# Fitting a minibinder to a MarR family regulator

The target is a MarR family winged helix-turn-helix transcriptional regulator from Candidatus Binatus sp.: MMQQLSRMKDIHLAIEQLGILSELFEERRASLARDAGVTVEQWRVLEQIETEHFVPSMFARSRESSQAAVSRILGQLLNDGLIEVAIAARDRRHRNYALTKKGRRILRSMREARQAAIDAIWTDFPAAELANFRHFARRLTERIEAYARRESGKTAPDVAPRLAF

The starting design is a 70-residue minibinder: MKEFRILMRGFFTALRDGDLDSARNLLQDARDVGADNISRGAVTPSEAREIRRMARYMQRRLDRAVRAAS

A model of the two together, with the target as the first chain:
Amino acid sequence: MMQQLSRMKDIHLAIEQLGILSELFEERRASLARDAGVTVEQWRVLEQIETEHFVPSMFARSRESSQAAVSRILGQLLNDGLIEVAIAARDRRHRNYALTKKGRRILRSMREARQAAIDAIWTDFPAAELANFRHFARRLTERIEAYARRESGKTAPDVAPRLAF
Amino acid sequence: MKEFRILMRGFFTALRDGDLDSARNLLQDARDVGADNISRGAVTPSEAREIRRMARYMQRRLDRAVRAAS
């Protein structure tokens, strides 16, 4: 009885803490973009152009954005000199745009700031503690996804959140 | 207006190189960026007319290039 009540308290506290962490990570992402002088959506497009995966229509679909919104982001990046038109013979669907030197510097700066935060927040935890957290988080993710699939099969589609790509 | 001109130059580069797929994509992007600038009032009426005129010209050039390749 007492151990069961204590376990339920721990479960509720863990769920609450996960919500807090999610909000903090979102705020961190927004702060990084703001410090670099870009929006989070501009940052996503810059990364896709860097990896040669940017297709405007697919970006609009994956973000549930209008064509007009994607066109505005594209125009802003061109106007600010962060990207340029690049014509290449290979895989032309992914090669109409390339980062400029300025765009590459911005992404590098953002990655450096992210690494500095990792070094300040994460690397002082004992390695065993980080590994245990990673293992538990992975298992929890799998169980939530499995439960959501069972509930989807009853009444609704999978509602698991989409991660930024 | 600057972003439209960048896309327009890229379009003509693609046409010169015979890359009709890139040209088609860049024309569509130029139209969409131009329409966004017009709808937001980010360009003058004179610039809006130029954007529309140039987009029509770019379409004619693409159509000509497509016919020549068929």

The site combines a target helix carrying Ser71, Arg72, Leu74, Gly75, Leu78 and Asn79 with strand residues Val85 and Tyr97 and loop residues Ile87 and Asn96. The binder covers it with its first two helices and the loop between them. Below, positions up to 40 belong to the binder, and those from 56 onward to the target.

All structures and outcomes here come from calculation, not from experiment. Each candidate is built from the best design so far, the incumbent, and compared with it.

## The binder's loop and the helices on either side

The first candidate, K2R+D19E+D29S, is a predicted gain. In the binder's loop, the longer Glu19 keeps the contact with target Ile87 and also reaches Ala89. Ser29 preserves the hydrogen bond to Tyr97 but gives up packing against Leu74, while Arg2 only grazes Asn79, whose backbone lysine had hydrogen-bonded. Elsewhere, binder Asn25 gains a hydrogen bond to Asn96, and Val33 leaves Gly75. No single substitution can take the credit, and all three carry forward.

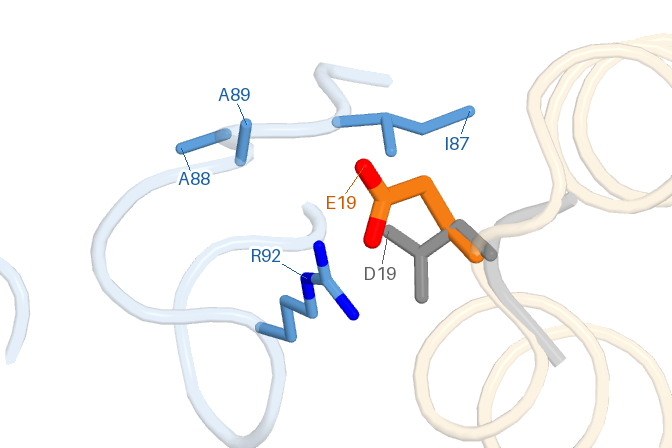
D19E beside target Ile87, Ala88, Ala89 and Arg92, with the old side chain in gray, the new one in orange and target residues in blue. Dashes in these pictures mark polar contacts in a single prediction; the description keeps to bonds found in a majority of the models.

D17L+S29D is strongly disfavored by the calculation. It puts leucine on helix 1 where Asp17 has no lasting target contact, and returns aspartate to the position facing Tyr97. The binder cannot be placed reliably, so there are no new contacts to explain the loss.

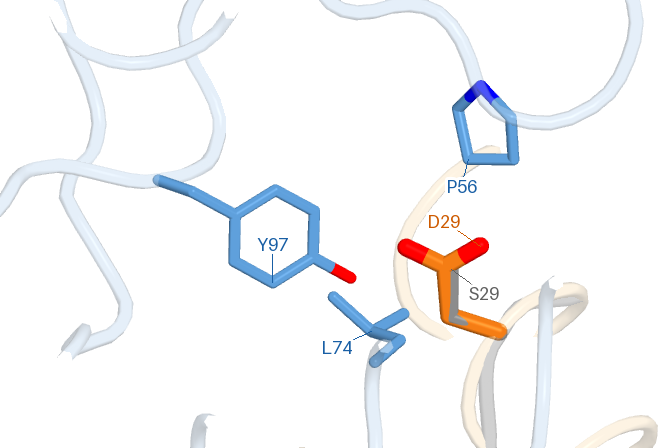
S29D laid onto the incumbent's pose, near target Pro56, Leu74 and Tyr97.

With E19K+D32P, the predicted effect is strongly negative, and no dependable arrangement emerges. Lysine reverses the charge of the loop residue lying against Ile87 and Ala89. Proline replaces an aspartate that skims Gln67 and Ser71 and, lacking a backbone amide hydrogen, may disrupt helix 2.

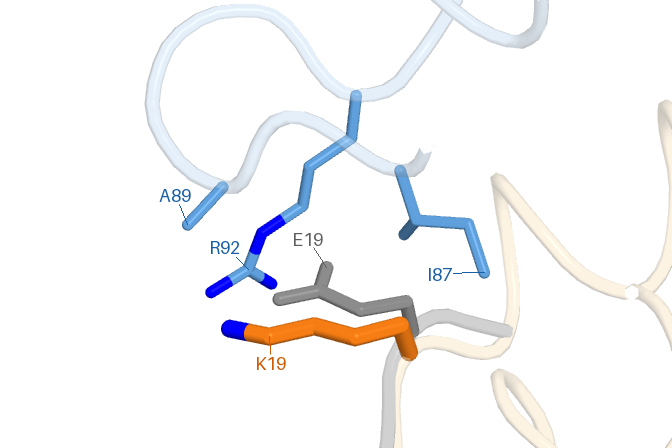
E19K superimposed on the incumbent's pose, with target Ile87, Ala89 and Arg92.

## Helix 1 against target Leu78

E3P+E19D is expected to be a stronger binder. Pro3 retains glutamate's packing against Gly75 and Leu78 and adds Asn79. Proline is generally tolerated in the first turn of a helix, and its ring plausibly suits this uncharged patch. The restored Asp19 only brushes Ile87 and Ala88, so the pair wins despite a looser loop contact. This becomes the incumbent.

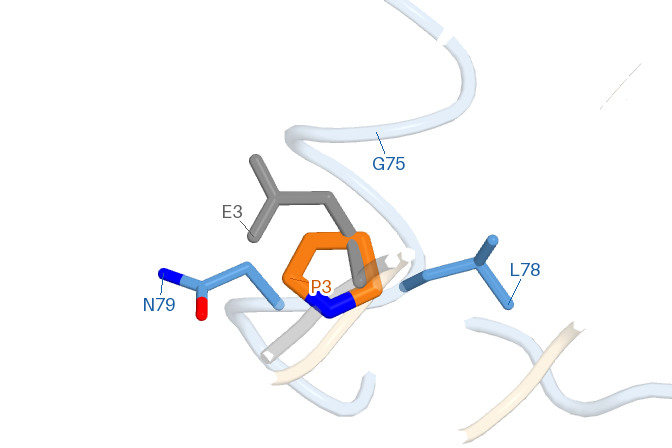
E3P next to target Gly75, Leu78 and Asn79.

I6M+T13Q+R40D is predicted to destabilize the complex. Met6 rests on Leu78 as isoleucine does, but Gln13 loses threonine's contact with Ile87. Asp40 removes a like-charge pairing with target Arg72, yet forms no salt bridge and forfeits the packing that Arg40 supplies. These losses may outweigh a new hydrogen bond and packing between binder Asp32 and Ser71.

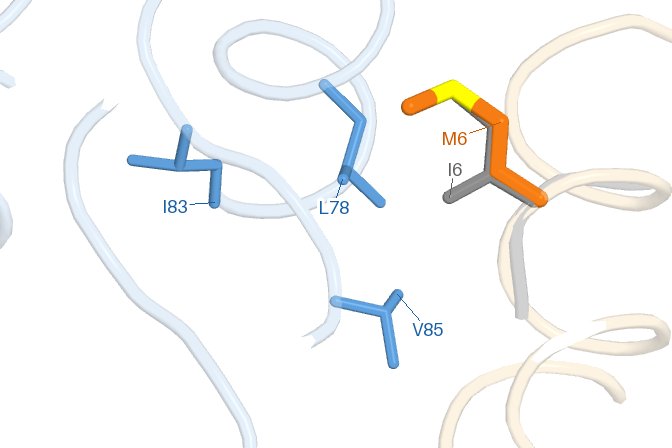
I6M with target Leu78, Ile83 and Val85.

## Around target Asn96 and Tyr97

S22Y+V33I comes out as a predicted loss. Ser22 hydrogen-bonds to Asn96, whereas tyrosine bonds to the backbone of Ala86 and Asn96 and also leans on Arg92. Ile33 keeps valine's partners. The binder shifts, gaining a salt bridge from Asp17 to Arg92 and losing the bond from Asn25 to Asn96. Making room for the added bulk may cost more than the new contacts return.

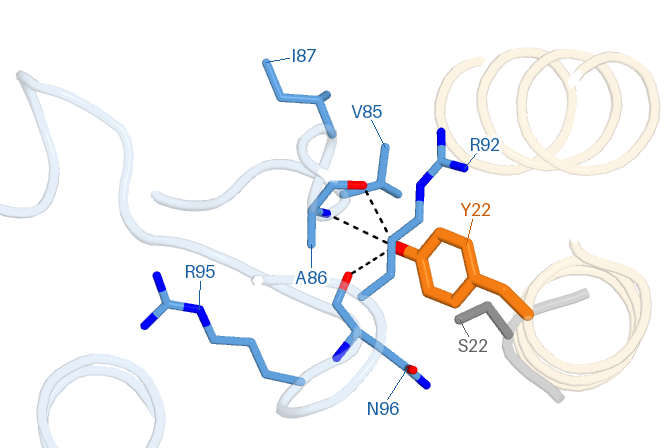
S22Y among target residues including Ala86, Arg92 and Asn96.

N25F+S39R is expected to be a much weaker binder. Phe25 trades the hydrogen bond to Asn96 for packing against Pro56, Asn96 and Tyr97. Arg39 just reaches Ala68, where serine has no stable partner. An aromatic ring may fit poorly at position 25, but the contacts do not account for so large a drop.

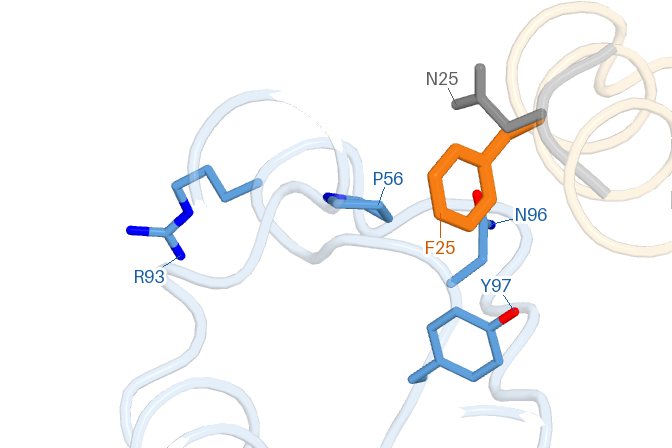
N25F facing target Pro56, Arg93, Asn96 and Tyr97.

L26R+R40M brings a large predicted loss, leaving the binder's placement uncertain. In the incumbent, Leu26 sits against hydrophobic Val85 and Arg40 against Arg72. Burying a charge at position 26 is a likely problem, though its effect cannot be separated from that of Met40.

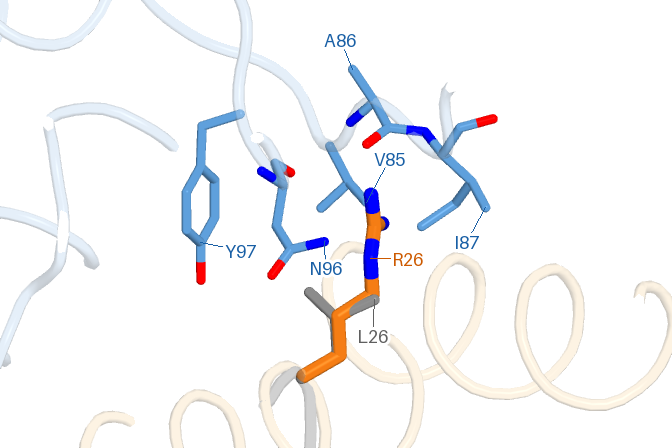
L26R overlaid on the incumbent's pose, near target Val85, Asn96 and Tyr97.

D17L+S29D, now made on the incumbent carrying Pro3 and Asp19, is favored by the calculation. Leu17 settles against Ile87, which aspartate only grazes, pairing two hydrophobic side chains. Asp29 keeps the hydrogen bond to Tyr97 and recovers contact with Leu74, while Asn25 loses its bond to Asn96. The same pair fares very poorly alongside Glu3 and Glu19, so its predicted value appears to depend on the surrounding sequence, for reasons the contacts do not reveal. Both substitutions are kept.

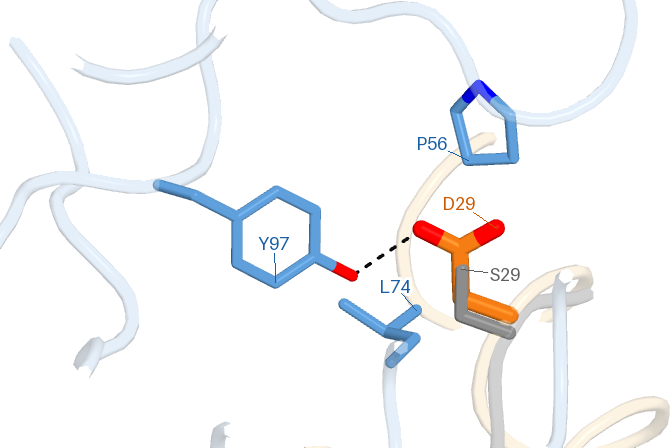
S29D beside target Pro56, Leu74 and Tyr97.

## Helix 2 along the target's helix and strands

R2Y+V33N is predicted to destabilize the complex severely, and yields no trustworthy structure for it. Arg2 has only glancing contact with Leu78 and Asn79, but Val33 nestles against Ser71, Leu74 and Gly75. A polar amide may be hard to accommodate there, although Tyr2 could also contribute.

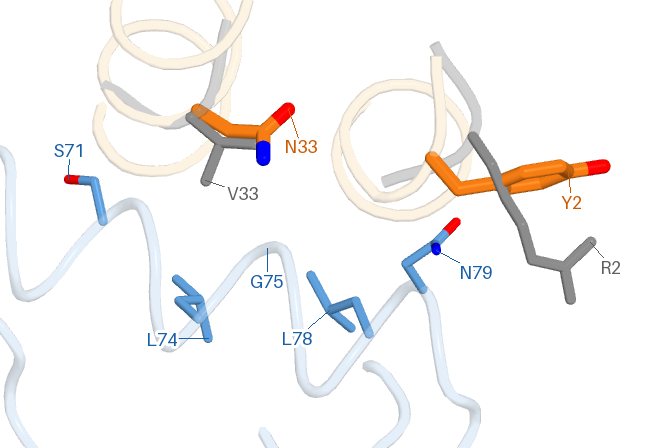
R2Y+V33N laid onto the incumbent's pose, along target Ser71, Leu74, Gly75, Leu78 and Asn79.

For N25L+D32T+V33W, the predicted effect is roughly neutral. Leu25, like the asparagine it replaces, hardly meets Asn96, while Thr32 fits more closely than aspartate against Gln67 and Ser71. Trp33 exchanges valine's packing for a backbone hydrogen bond to Ser71. Binder Thr13 and Asp36 pick up packing with Ile87 and Ala68 respectively, and Pro3 loses Asn79. The changes may cancel, and the incumbent stays.

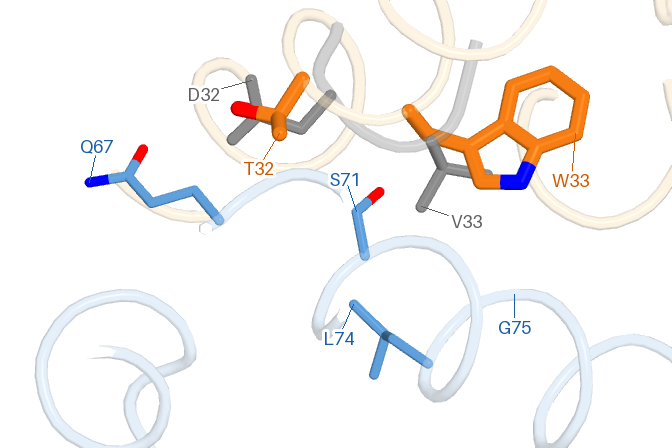
D32T+V33W with target Gln67, Ser71, Leu74 and Gly75.

The calculation heavily disfavors S22Y+D29I and finds no convincing way to seat it. Isoleucine cannot make the side-chain hydrogen bond that both aspartate and serine offer Tyr97, and tyrosine again replaces the small serine beside Asn96. Disturbing both polar contacts together is a plausible cause.

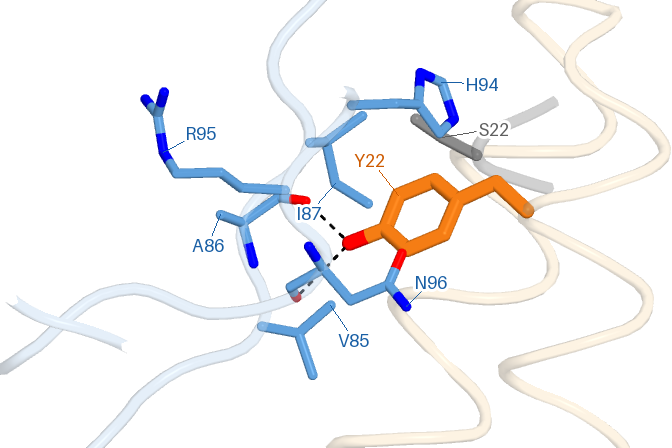
S22Y near target Val85, Ala86, Ile87 and Asn96.

## The edge of the site at target Ile87

D19Y+V33F is expected to be a weaker binder. Tyr19 spreads over Ile87, Ala88 and Ala89, well beyond aspartate's light touch, but Leu17 loses its hold on Ile87. Phe33 retains only Gly75 of valine's partners, and Asp36 moves its packing from Arg72 to Ala68. The rings seem to displace useful contacts.

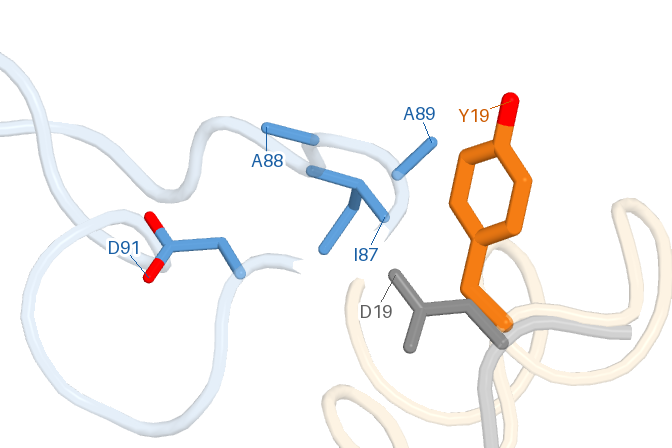
D19Y alongside target Ile87, Ala88, Ala89 and Asp91.

T13E+S39Q leaves predicted binding essentially unchanged. Glu13 lies more fully against Ile87 than threonine does, and Gln39, like serine, finds no consistent partner. The extra contact brings no clear benefit, and neither substitution is kept.

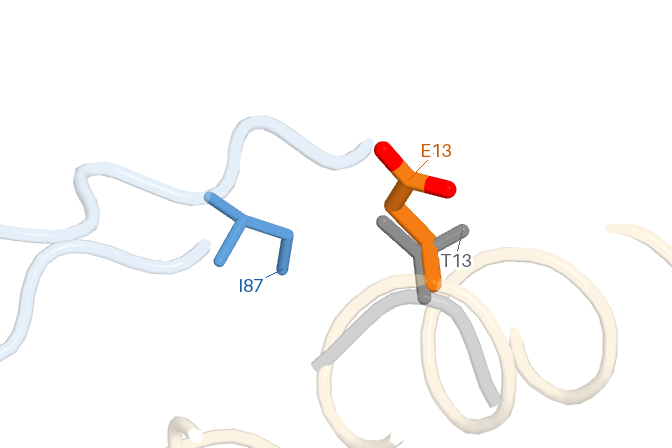
T13E next to target Ile87.

D19V+N25F is a steep predicted loss, with no reliable bound arrangement. Both original residues are marginal contacts, Asp19 with Ile87 and Ala88, and Asn25 with His94 and Asn96, so lost interactions explain little. Phe25 features in a second poor candidate, which makes it a suspect, but branched valine may also strain the loop.

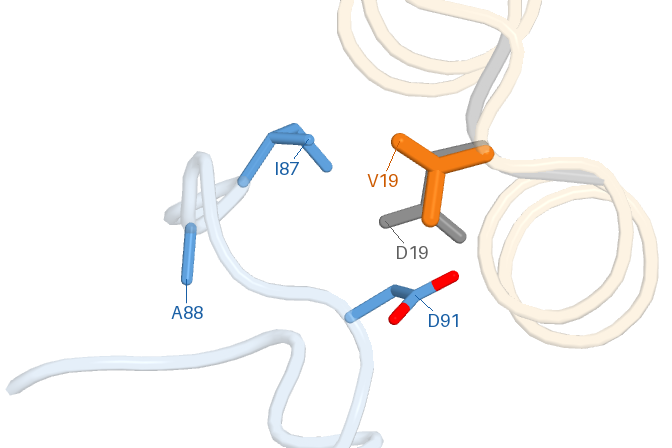
D19V superimposed on the incumbent's pose, with target Ile87, Ala88 and Asp91.

G10I+D19E+D32T is expected to be a far weaker binder, and its position on the target is unresolved. Glu19 and Thr32, which replace lightly engaged aspartates, have each appeared in candidates that held up. Suspicion therefore falls on position 10, where glycine lies just within reach of Val85 and Ile87 and there may be no room for isoleucine.

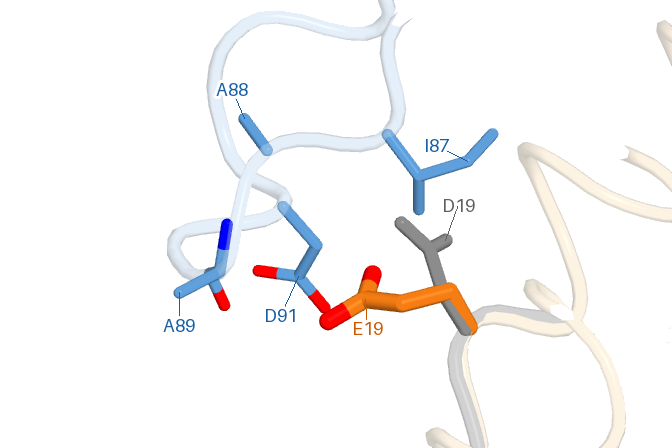
D19E overlaid on the incumbent's pose, near target Ile87, Ala88, Ala89 and Asp91.

## The interface as a whole

The best design carries K2R+E3P+D17L, with positions 19 and 29 back at aspartate, and is predicted to be a much stronger binder than the start.

Its sequence is: MRPFRILMRGFFTALRLGDLDSARNLLQDARDVGADNISRGAVTPSEAREIRRMARYMQRRLDRAVRAAS

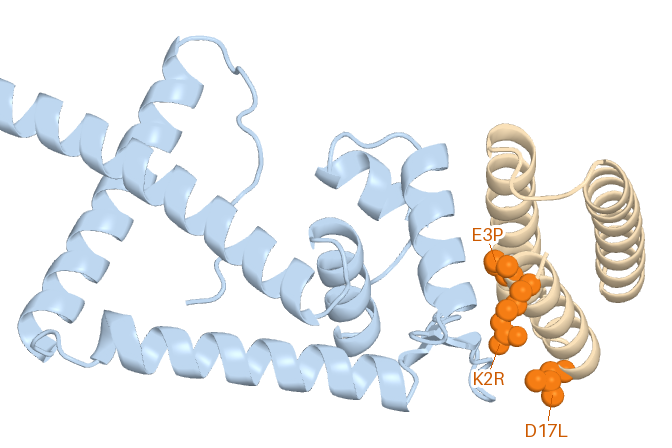
The final complex, with the target in pale blue, the binder in pale orange and side chains that differ from the start as orange spheres.

The predictions favor a nonpolar face built from modestly sized side chains: binder Pro3, Ile6 and Leu7 around target Leu78, Ala14 and Leu17 against Ile87, Leu26 on Val85, and Val33 over Ser71, Leu74 and Gly75. Small polar residues complete it, with Ser22 hydrogen-bonding to Asn96 and aspartate or serine at position 29 to Tyr97. Binder Asp36 and Arg40 both rest against target Arg72.

The calculation disfavors candidates with proline inside helix 2, a charge at position 26, asparagine at 33, bulk at 10 or 22, phenylalanine at 25, or a replacement for Arg40. Added aromatic rings bring no predicted gain, even when they touch more of the target. Because every substitution comes in company, these preferences are inferences, best checked again whenever the surrounding sequence changes.